# Side-chain swaps in a nanobody against a VRR-NUC domain protein

The target was a bacterial VRR-NUC domain protein.

Target sequence: MRHGPEIRERVIEAHLVMRVRAAGGVAYKFTSPARRSVPDRIVIFPRRIVFVEVKRPGGTLTLAQAREHERLRALGCDVRMIDSRVAIDRFIAEIKS

Starting nanobody, numbered sequentially rather than by an antibody scheme: DVQLVESGGGLVQPGGSLRLSCAASGFTSSIGVMSWFRQAPGKEREFIGAILWRGNFTYYAVSEKGRFTISRDNSKNTLYLQMNSLRPEDTAVYYCAANTKDRLSSSENYYDYWGQGTLVTVSS

Co-folded model of the target and the binder:
């Protein structure tokens, strides 16, 4: 029997989607059939694209996820790991500046 | 008992470089992950980056990419932080952190072991 988490990743992700939309962007779910460790969301604003890995508070990255993040960063992509409502608000503030 | 000991801190002029070391001892199993954090006066502790030890794979906070390089010497169980082009805002106590899990996190609460820190002051 598994215990449910106190604050689910899904709650953090829903907050991200809502805050991005309110700020004039979109946060599409990102999948790649050939790659399982891609970031969860592609966040799009005018002239700006950010890949976002959403985690529950205190969440971790596997080696595969970390490698994919750095691969995307080496290609010039903005890749973030976000694990709280506060981090989302900070991210939105940064985008608006 | 696991001990992490940071060294290499000091006073440096803006634009300068420093190399910090963190010697790890007392691990009964292999090191999983080691990380660098820093804490400037009056601020929260900030994640700099981590190395997944077995894979020798480094991961950086987005804000520190480019000027800082994390590496390790597996034979000495020592973690390094090479800091270049230092700025006054890099003034902080730098901490080494670790645990035995082969996963990383930017959350300080994830790490089981901590050093006492080494002070870096960037000032003219």
């Amino acid at each position: 029997m598994r215990h449910g988490p106190e604050i689910r990743e899904r709650v953090i992700e829903a907050h991200l989607v809502m805050r991005v939309r309110a700020a004039g962007g979109v946060a599409y779910k990102f999948t790649s059939p050939a790659r399982r460790s891609v970031p969860d969301r592609i966040v799009i604003f005018p002239r700006r694209i950010v890949f976002v890995e959403v985690k529950r508070p205190g969440g971790t990255l596997t080696l595969a996820q970390a490698r994919e993040h750095e691969r995307l960063r080496a290609l010039g992509c903005d890749v973030r790991m976000i694990d709280s409502r506060v981090a989302i608000d900070r991210f939105i503030a940064e985008i608006k500046s | 008992d696991v001990q992490l000991v940071e060294s290499g801190g000091g006073l440096v002029q803006p634009g300068g470089s420093l190399r910090l070391s963190c010697a790890a001892s007392g691990f009964t199993s292999s090191i999983g992950v080691m990380s660098w954090f820093r804490q400037a006066p009056g601020k929260e502790r900030e994640f700099i980056g981590a190395i997944l030890w077995r894979g020798n794979f480094t991961y950086y906070a987005v804000s520190e990419k480019g000027r800082f390089t994390i590496s390790r010497d597996n034979s000495k169980n020592t973690l390094y932080l090479q800091m270049n082009s230092l700025r006054p805002e890099d003034t902080a106590v730098y901490y080494c952190a670790a645990n035995t899990k082969d996963r990383l996190s930017s959350s300080e609460n994830y790490y089981d072991y901590w050093g006492q820190g080494t002070l870096v002051t960037v000032s003219s």

Every structure and binding outcome here was computed, and none came from an experiment.

(1) The p.Tyr110Leu variant showed far poorer predicted binding than the starting nanobody, which served as the first baseline. Tyr110, in the binder's CDR3, had rested against target Thr60, and with leucine there the complex could not be modelled reliably. The broad ring may have supported the loop in a way that a smaller, branched side chain could not.

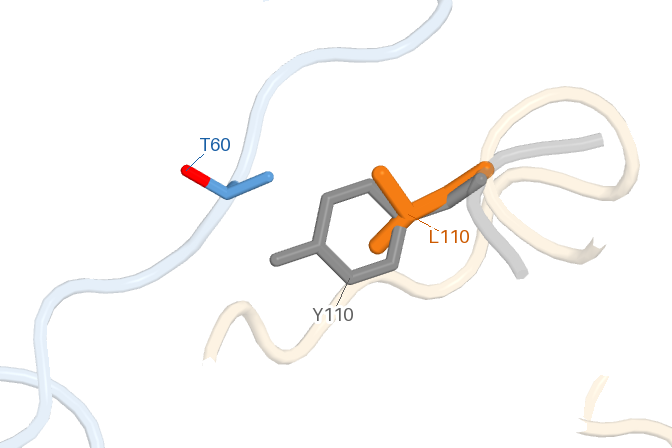
The p.Tyr110Leu swap beside target Thr60, with the old side chain gray, the new one orange and target residues blue. These views use one predicted model apiece and draw its polar contacts as dashes; a bond that most other predictions lack is treated as absent in the text.

(2) With p.Phe57Ile in place, the binder appeared to match the baseline in predicted binding. Phe57 in CDR2 had lain across the target's helical residues Leu63, Ala66, Arg67 and Glu70, and isoleucine reached all but Glu70. A smaller hydrophobic group seemed sufficient here, but the swap was not kept.

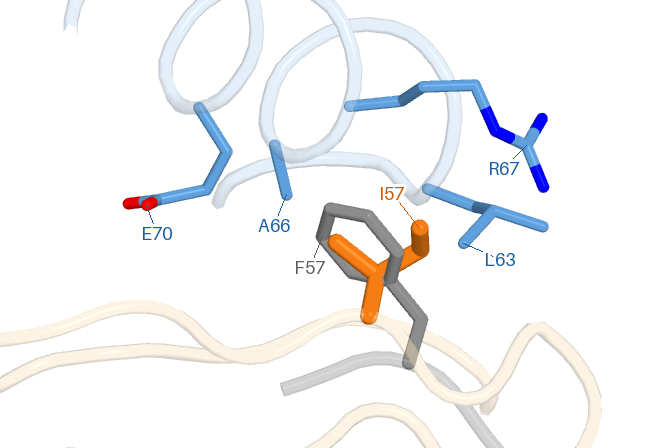
The p.Phe57Ile swap with target Leu63, Ala66, Arg67 and Glu70.

(3) The p.Ser106Val variant was expected to bind about as well as the baseline. Ser106 in CDR3 had only grazed target Met81, whereas valine packed against it. This small nonpolar contact brought no clear benefit, so serine stayed.

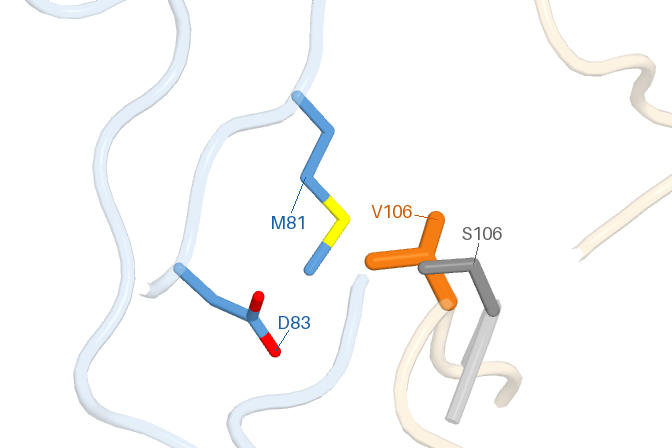
The p.Ser106Val swap near target Met81 and Asp83.

(4) When p.Phe57Leu, p.Thr58Gln and p.Tyr59Leu were included together, the binder was predicted to fall far short of the baseline. In CDR2, Phe57 had covered the target helix and Thr58 had brushed its Glu70. Binder Tyr59 had nestled among target Leu61, Ala66, His69, Glu70 and Arg73, hydrogen bonding to His69. The candidate had no dependable placement, and this comparison could not apportion the blame.

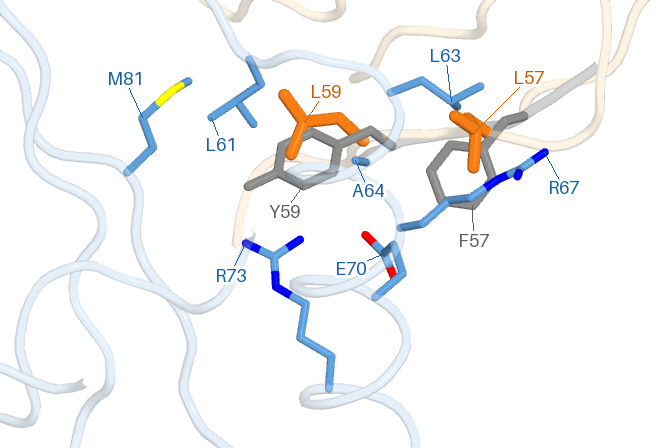
The p.Tyr59Leu and p.Phe57Leu swaps, overlaid on the baseline pose near target Leu61, Leu63, Arg67 and Glu70.

(5) For p.Tyr59Phe, binding was expected to fall sharply. Phenylalanine retained the ring but lacked the hydroxyl that had bonded to target His69, and no convincing complex emerged. So large an effect from so small a change suggested that the hydroxyl helped anchor CDR2.

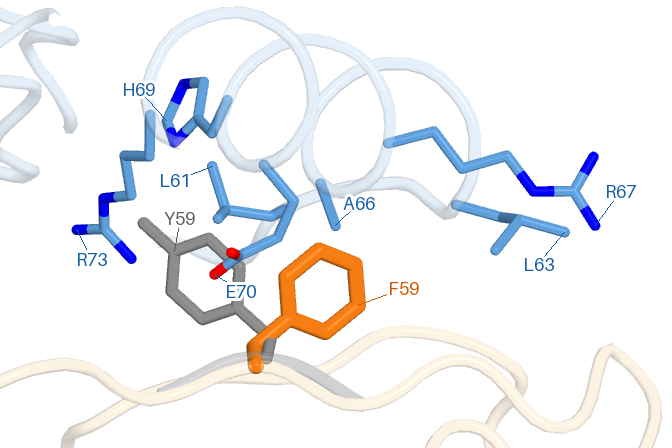
The p.Tyr59Phe swap, overlaid on the baseline pose near target His69, Glu70 and Arg73.

(6) Assessed alone, p.Tyr59Leu left the binder far below the baseline in predicted binding. Leucine offered neither the flat ring that had met the target helix nor a partner for target His69, and the binding mode became uncertain. This swap could by itself have accounted for the result of candidate 4.

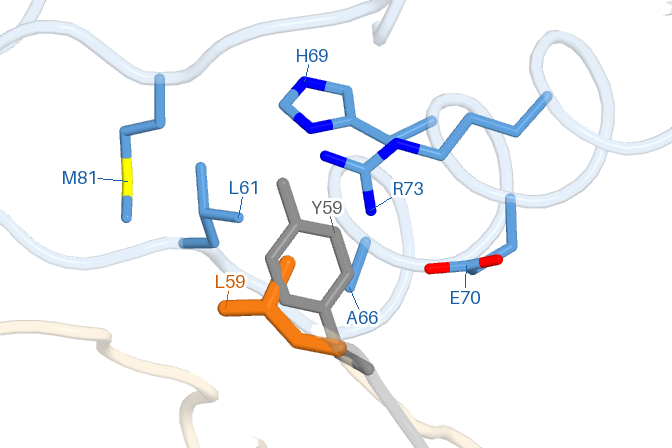
The p.Tyr59Leu swap, overlaid on the baseline pose near target Leu61, Ala66 and His69.

(7) The variant combining p.Thr58Ala, p.Ser105Glu and p.Tyr110Phe showed much poorer predicted binding. Binder Thr58 had been peripheral, but Ser105 had hydrogen bonded to the backbone of target Gly59 and, like Tyr110, leaned on target Thr60. No reliable arrangement was found. A long, charged glutamate may have suited that close approach badly, although its effect was not isolated.

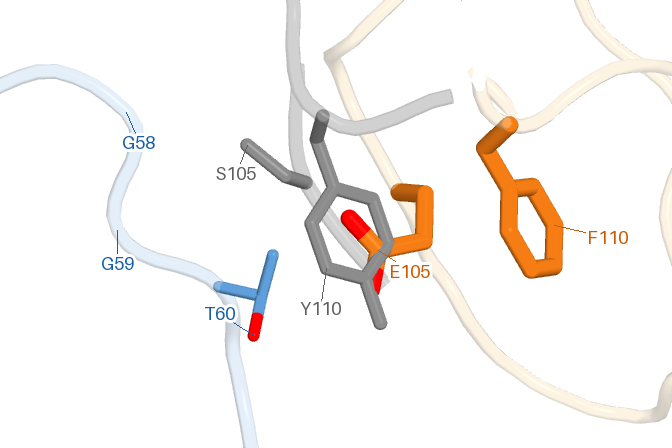
The p.Ser105Glu and p.Tyr110Phe swaps with target Gly58, Gly59 and Thr60.

(8) With p.Arg103Ile in place, the modelled binder appeared to underperform the baseline by a wide margin. Arg103 in CDR3 had both packed against and hydrogen bonded to target Thr60. Isoleucine lacked that reach and polarity, which may explain why the candidate could not be positioned with confidence.

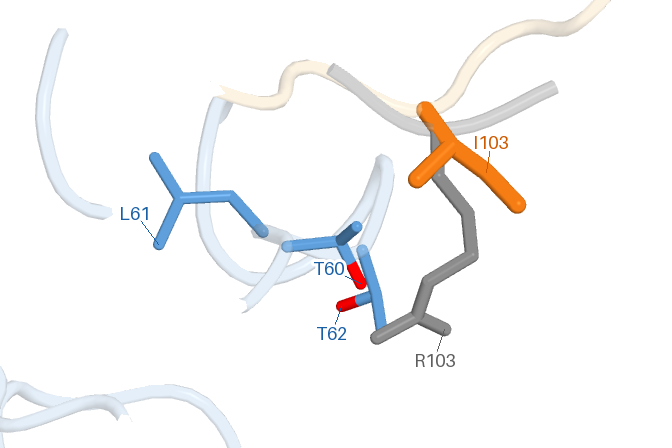
The p.Arg103Ile swap with target Thr60, Leu61 and Thr62.

(9) The p.Leu104Ile variant was predicted to bind about as tightly as the baseline. This CDR3 position kept its backbone hydrogen bond with target Leu61 but lost its packing there, while binder Ser106 gained a hydrogen bond to target Asp83. The changes may have offset each other, and the baseline retained leucine.

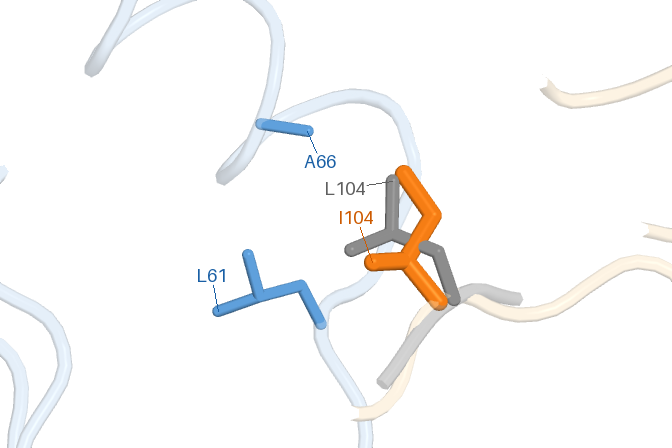
The p.Leu104Ile swap beside target Leu61 and Ala66.

(10) Once p.Tyr59Asp was included, the binder was predicted to trail the baseline badly, and no trustworthy complex was obtained. Aspartate would have brought a negative charge near target Glu70. However, neutral replacements had also fared poorly, so losing tyrosine's combination of ring and hydroxyl was the simpler explanation.

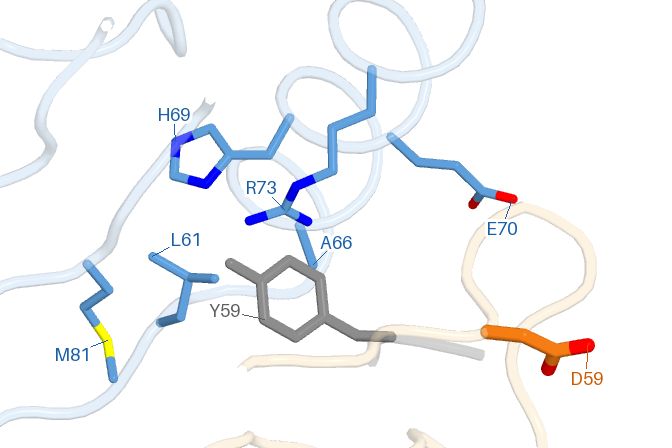
The p.Tyr59Asp swap with target His69, Glu70 and Arg73.

(11) For p.Tyr59Asn, p.Ser106Lys and p.Tyr110Ser together, binding was expected to drop steeply. The candidate gave up the tyrosines that had met target His69 and Thr60, added a charge near target Met81, and had no well-defined placement. Earlier single swaps made both tyrosine losses plausible causes, while lysine's contribution remained unknown.

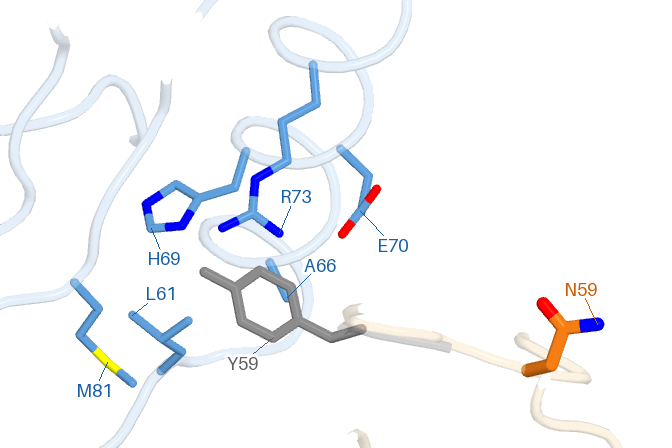
The p.Tyr59Asn swap, overlaid on the baseline pose near target Leu61, His69 and Glu70.

(12) When p.Ser106Leu was assessed, the binder outperformed the baseline in predicted binding. Where serine had scarcely reached target Met81, leucine packed against both Met81 and Asp83. Valine had engaged only Met81, without benefit, so leucine's extra length probably mattered. This candidate became the baseline.

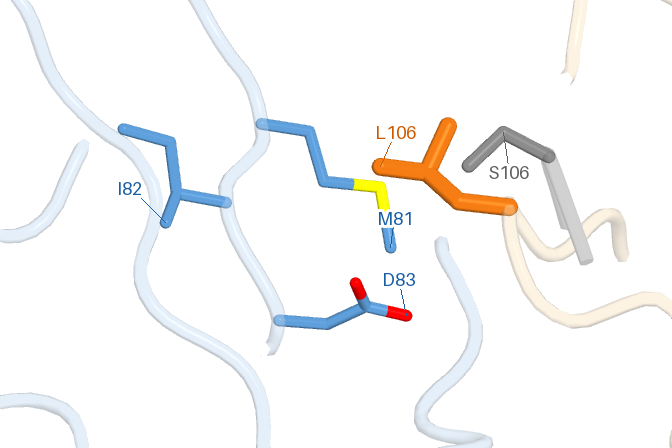
The p.Ser106Leu swap with target Met81, Ile82 and Asp83.

(13) The p.Leu52Phe variant showed better predicted binding. Leu52 in CDR2 had contacted only target Leu63, whereas phenylalanine spread across Thr62, Leu63 and Ala66. The ring's wider coverage apparently outweighed a loss of packing between binder Ser105 and target Thr60. The swap was carried forward alongside Leu106.

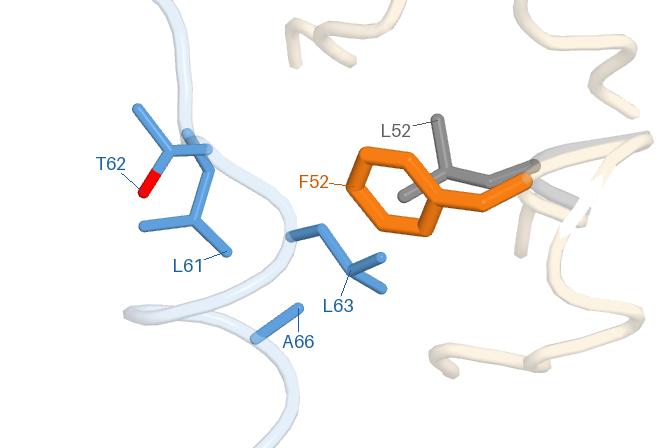
The p.Leu52Phe swap with target Thr62, Leu63 and Ala66.

(14) With p.Leu104Trp in place, the binder appeared far weaker than the baseline in the prediction. Tryptophan preserved the backbone bond and packing with target Leu61 and also reached target Met81, while binder Ser105 regained its contact with target Thr60. These contacts did not explain the decline, and the swap was dropped.

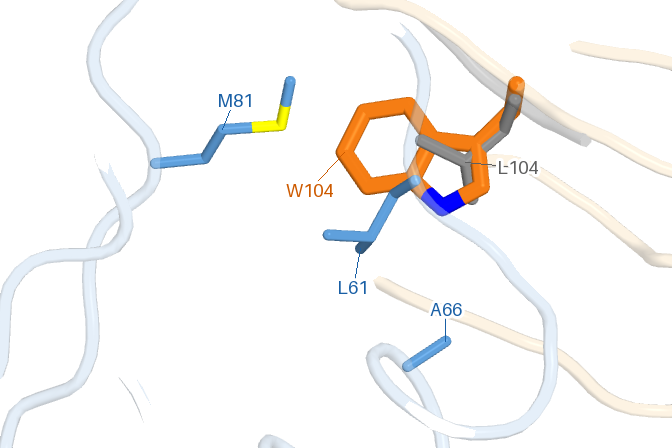
The p.Leu104Trp swap with target Leu61, Ala66 and Met81.

(15) The variant carrying p.Phe57Asp, p.Leu106Val and p.Ser107Asn was expected to bind less tightly than the baseline. Asp57 formed a salt bridge with target Arg67 but no longer covered Ala66 or Glu70, and Val106 still met target Met81. In CDR3, Asn107 packed against target Gly58 and bonded to Asp83, both of which serine had merely skimmed. Binder Tyr59 and Tyr60 also gained hydrogen bonds. The added polar contacts may not have repaid the lost hydrophobic bulk, though no single swap could be blamed, and none was kept.

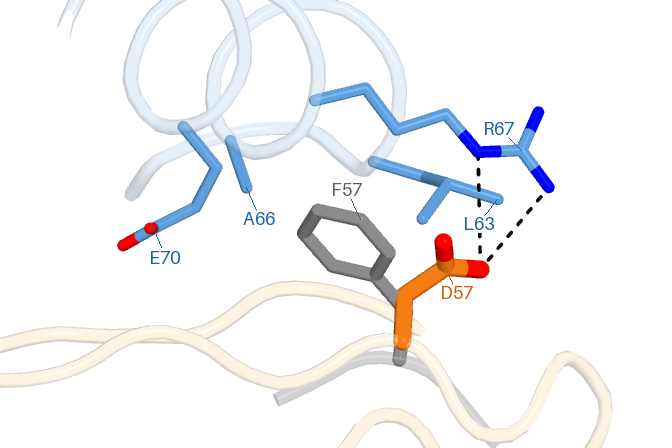
The p.Phe57Asp swap with target Leu63, Ala66, Arg67 and Glu70.

(16) As long as p.Ser105Val was included, the binder was predicted to lag far behind the baseline. Valine touched target Gly58 and Thr60 but had no hydroxyl to bond with the Gly59 backbone. Binder Tyr110 also shifted from target Thr60 to Pro57 and Gly58. Serine, which stayed, had probably helped keep CDR3 aligned with this target loop.

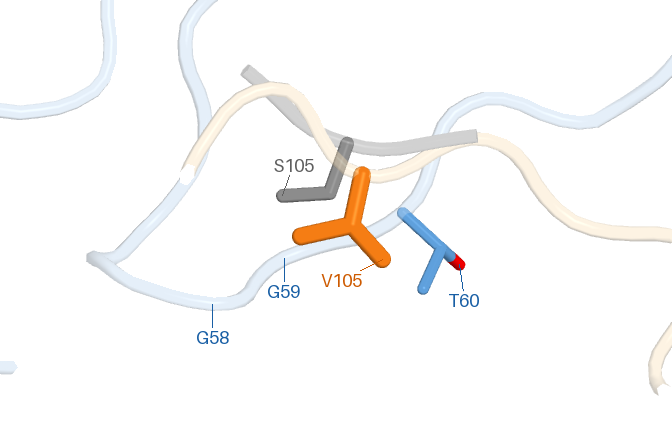
The p.Ser105Val swap with target Gly58, Gly59 and Thr60.

(17) For p.Val33Thr, p.Gly55Tyr and p.Leu104Ile together, binding was expected to rise. Position 33 in CDR1 made no lasting target contact before or after. In CDR2, Gly55 had hardly met target Arg67, whereas Tyr55 lay against target Leu63. Ile104 kept both the backbone bond and packing with target Leu61. The new ring was a plausible contributor, since p.Leu104Ile had been neutral on an earlier baseline, but it was never tested alone. All three swaps were kept.

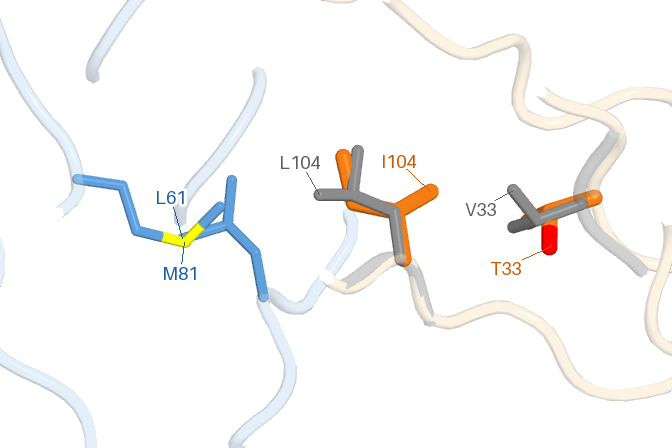
The p.Leu104Ile and p.Val33Thr swaps with target Leu61 and Met81.

Candidate 17 was the best design overall, carrying p.Val33Thr, p.Leu52Phe, p.Gly55Tyr, p.Leu104Ile and p.Ser106Leu. Its predicted binding was far better than that of the starting nanobody, although confidence in the modelled interface was moderate.

Final sequence: DVQLVESGGGLVQPGGSLRLSCAASGFTSSIGTMSWFRQAPGKEREFIGAIFWRYNFTYYAVSEKGRFTISRDNSKNTLYLQMNSLRPEDTAVYYCAANTKDRISLSENYYDYWGQGTLVTVSS

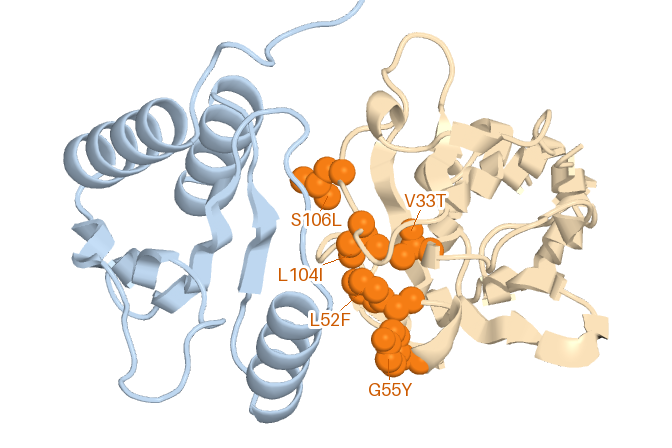
The final complex, with the target pale blue, the binder pale orange and side chains that differ from the start as orange spheres.

Along the target helix from Leu63 to Arg73, the predictions favored a largely aromatic CDR2. Binder Tyr59, bonded to target His69, tolerated none of the replacements tried. Phenylalanine was preferred to leucine at binder position 52, either phenylalanine or isoleucine served at 57, and Tyr55 added cover over target Leu63. From the framework, Tyr60 made a backbone hydrogen bond to target Arg73, and Val62 rested on target Arg80.

Along the target loop from Gly59 to Leu61, the predictions favored keeping CDR3's long, polar Arg103, its small hydrogen-bonding Ser105 and its aromatic Tyr110. Leucine or isoleucine suited binder position 104, whose backbone paired with target Leu61, and leucine at 106 supplied the reach to target Met81 and Asp83. They disfavored aliphatic replacements at binder positions 59, 103, 105 and 110, tryptophan at 104 and, less certainly, aspartate at 57. Added hydrophobic bulk fared best where the original side chain had made little contact and no hydrogen bond had to be sacrificed.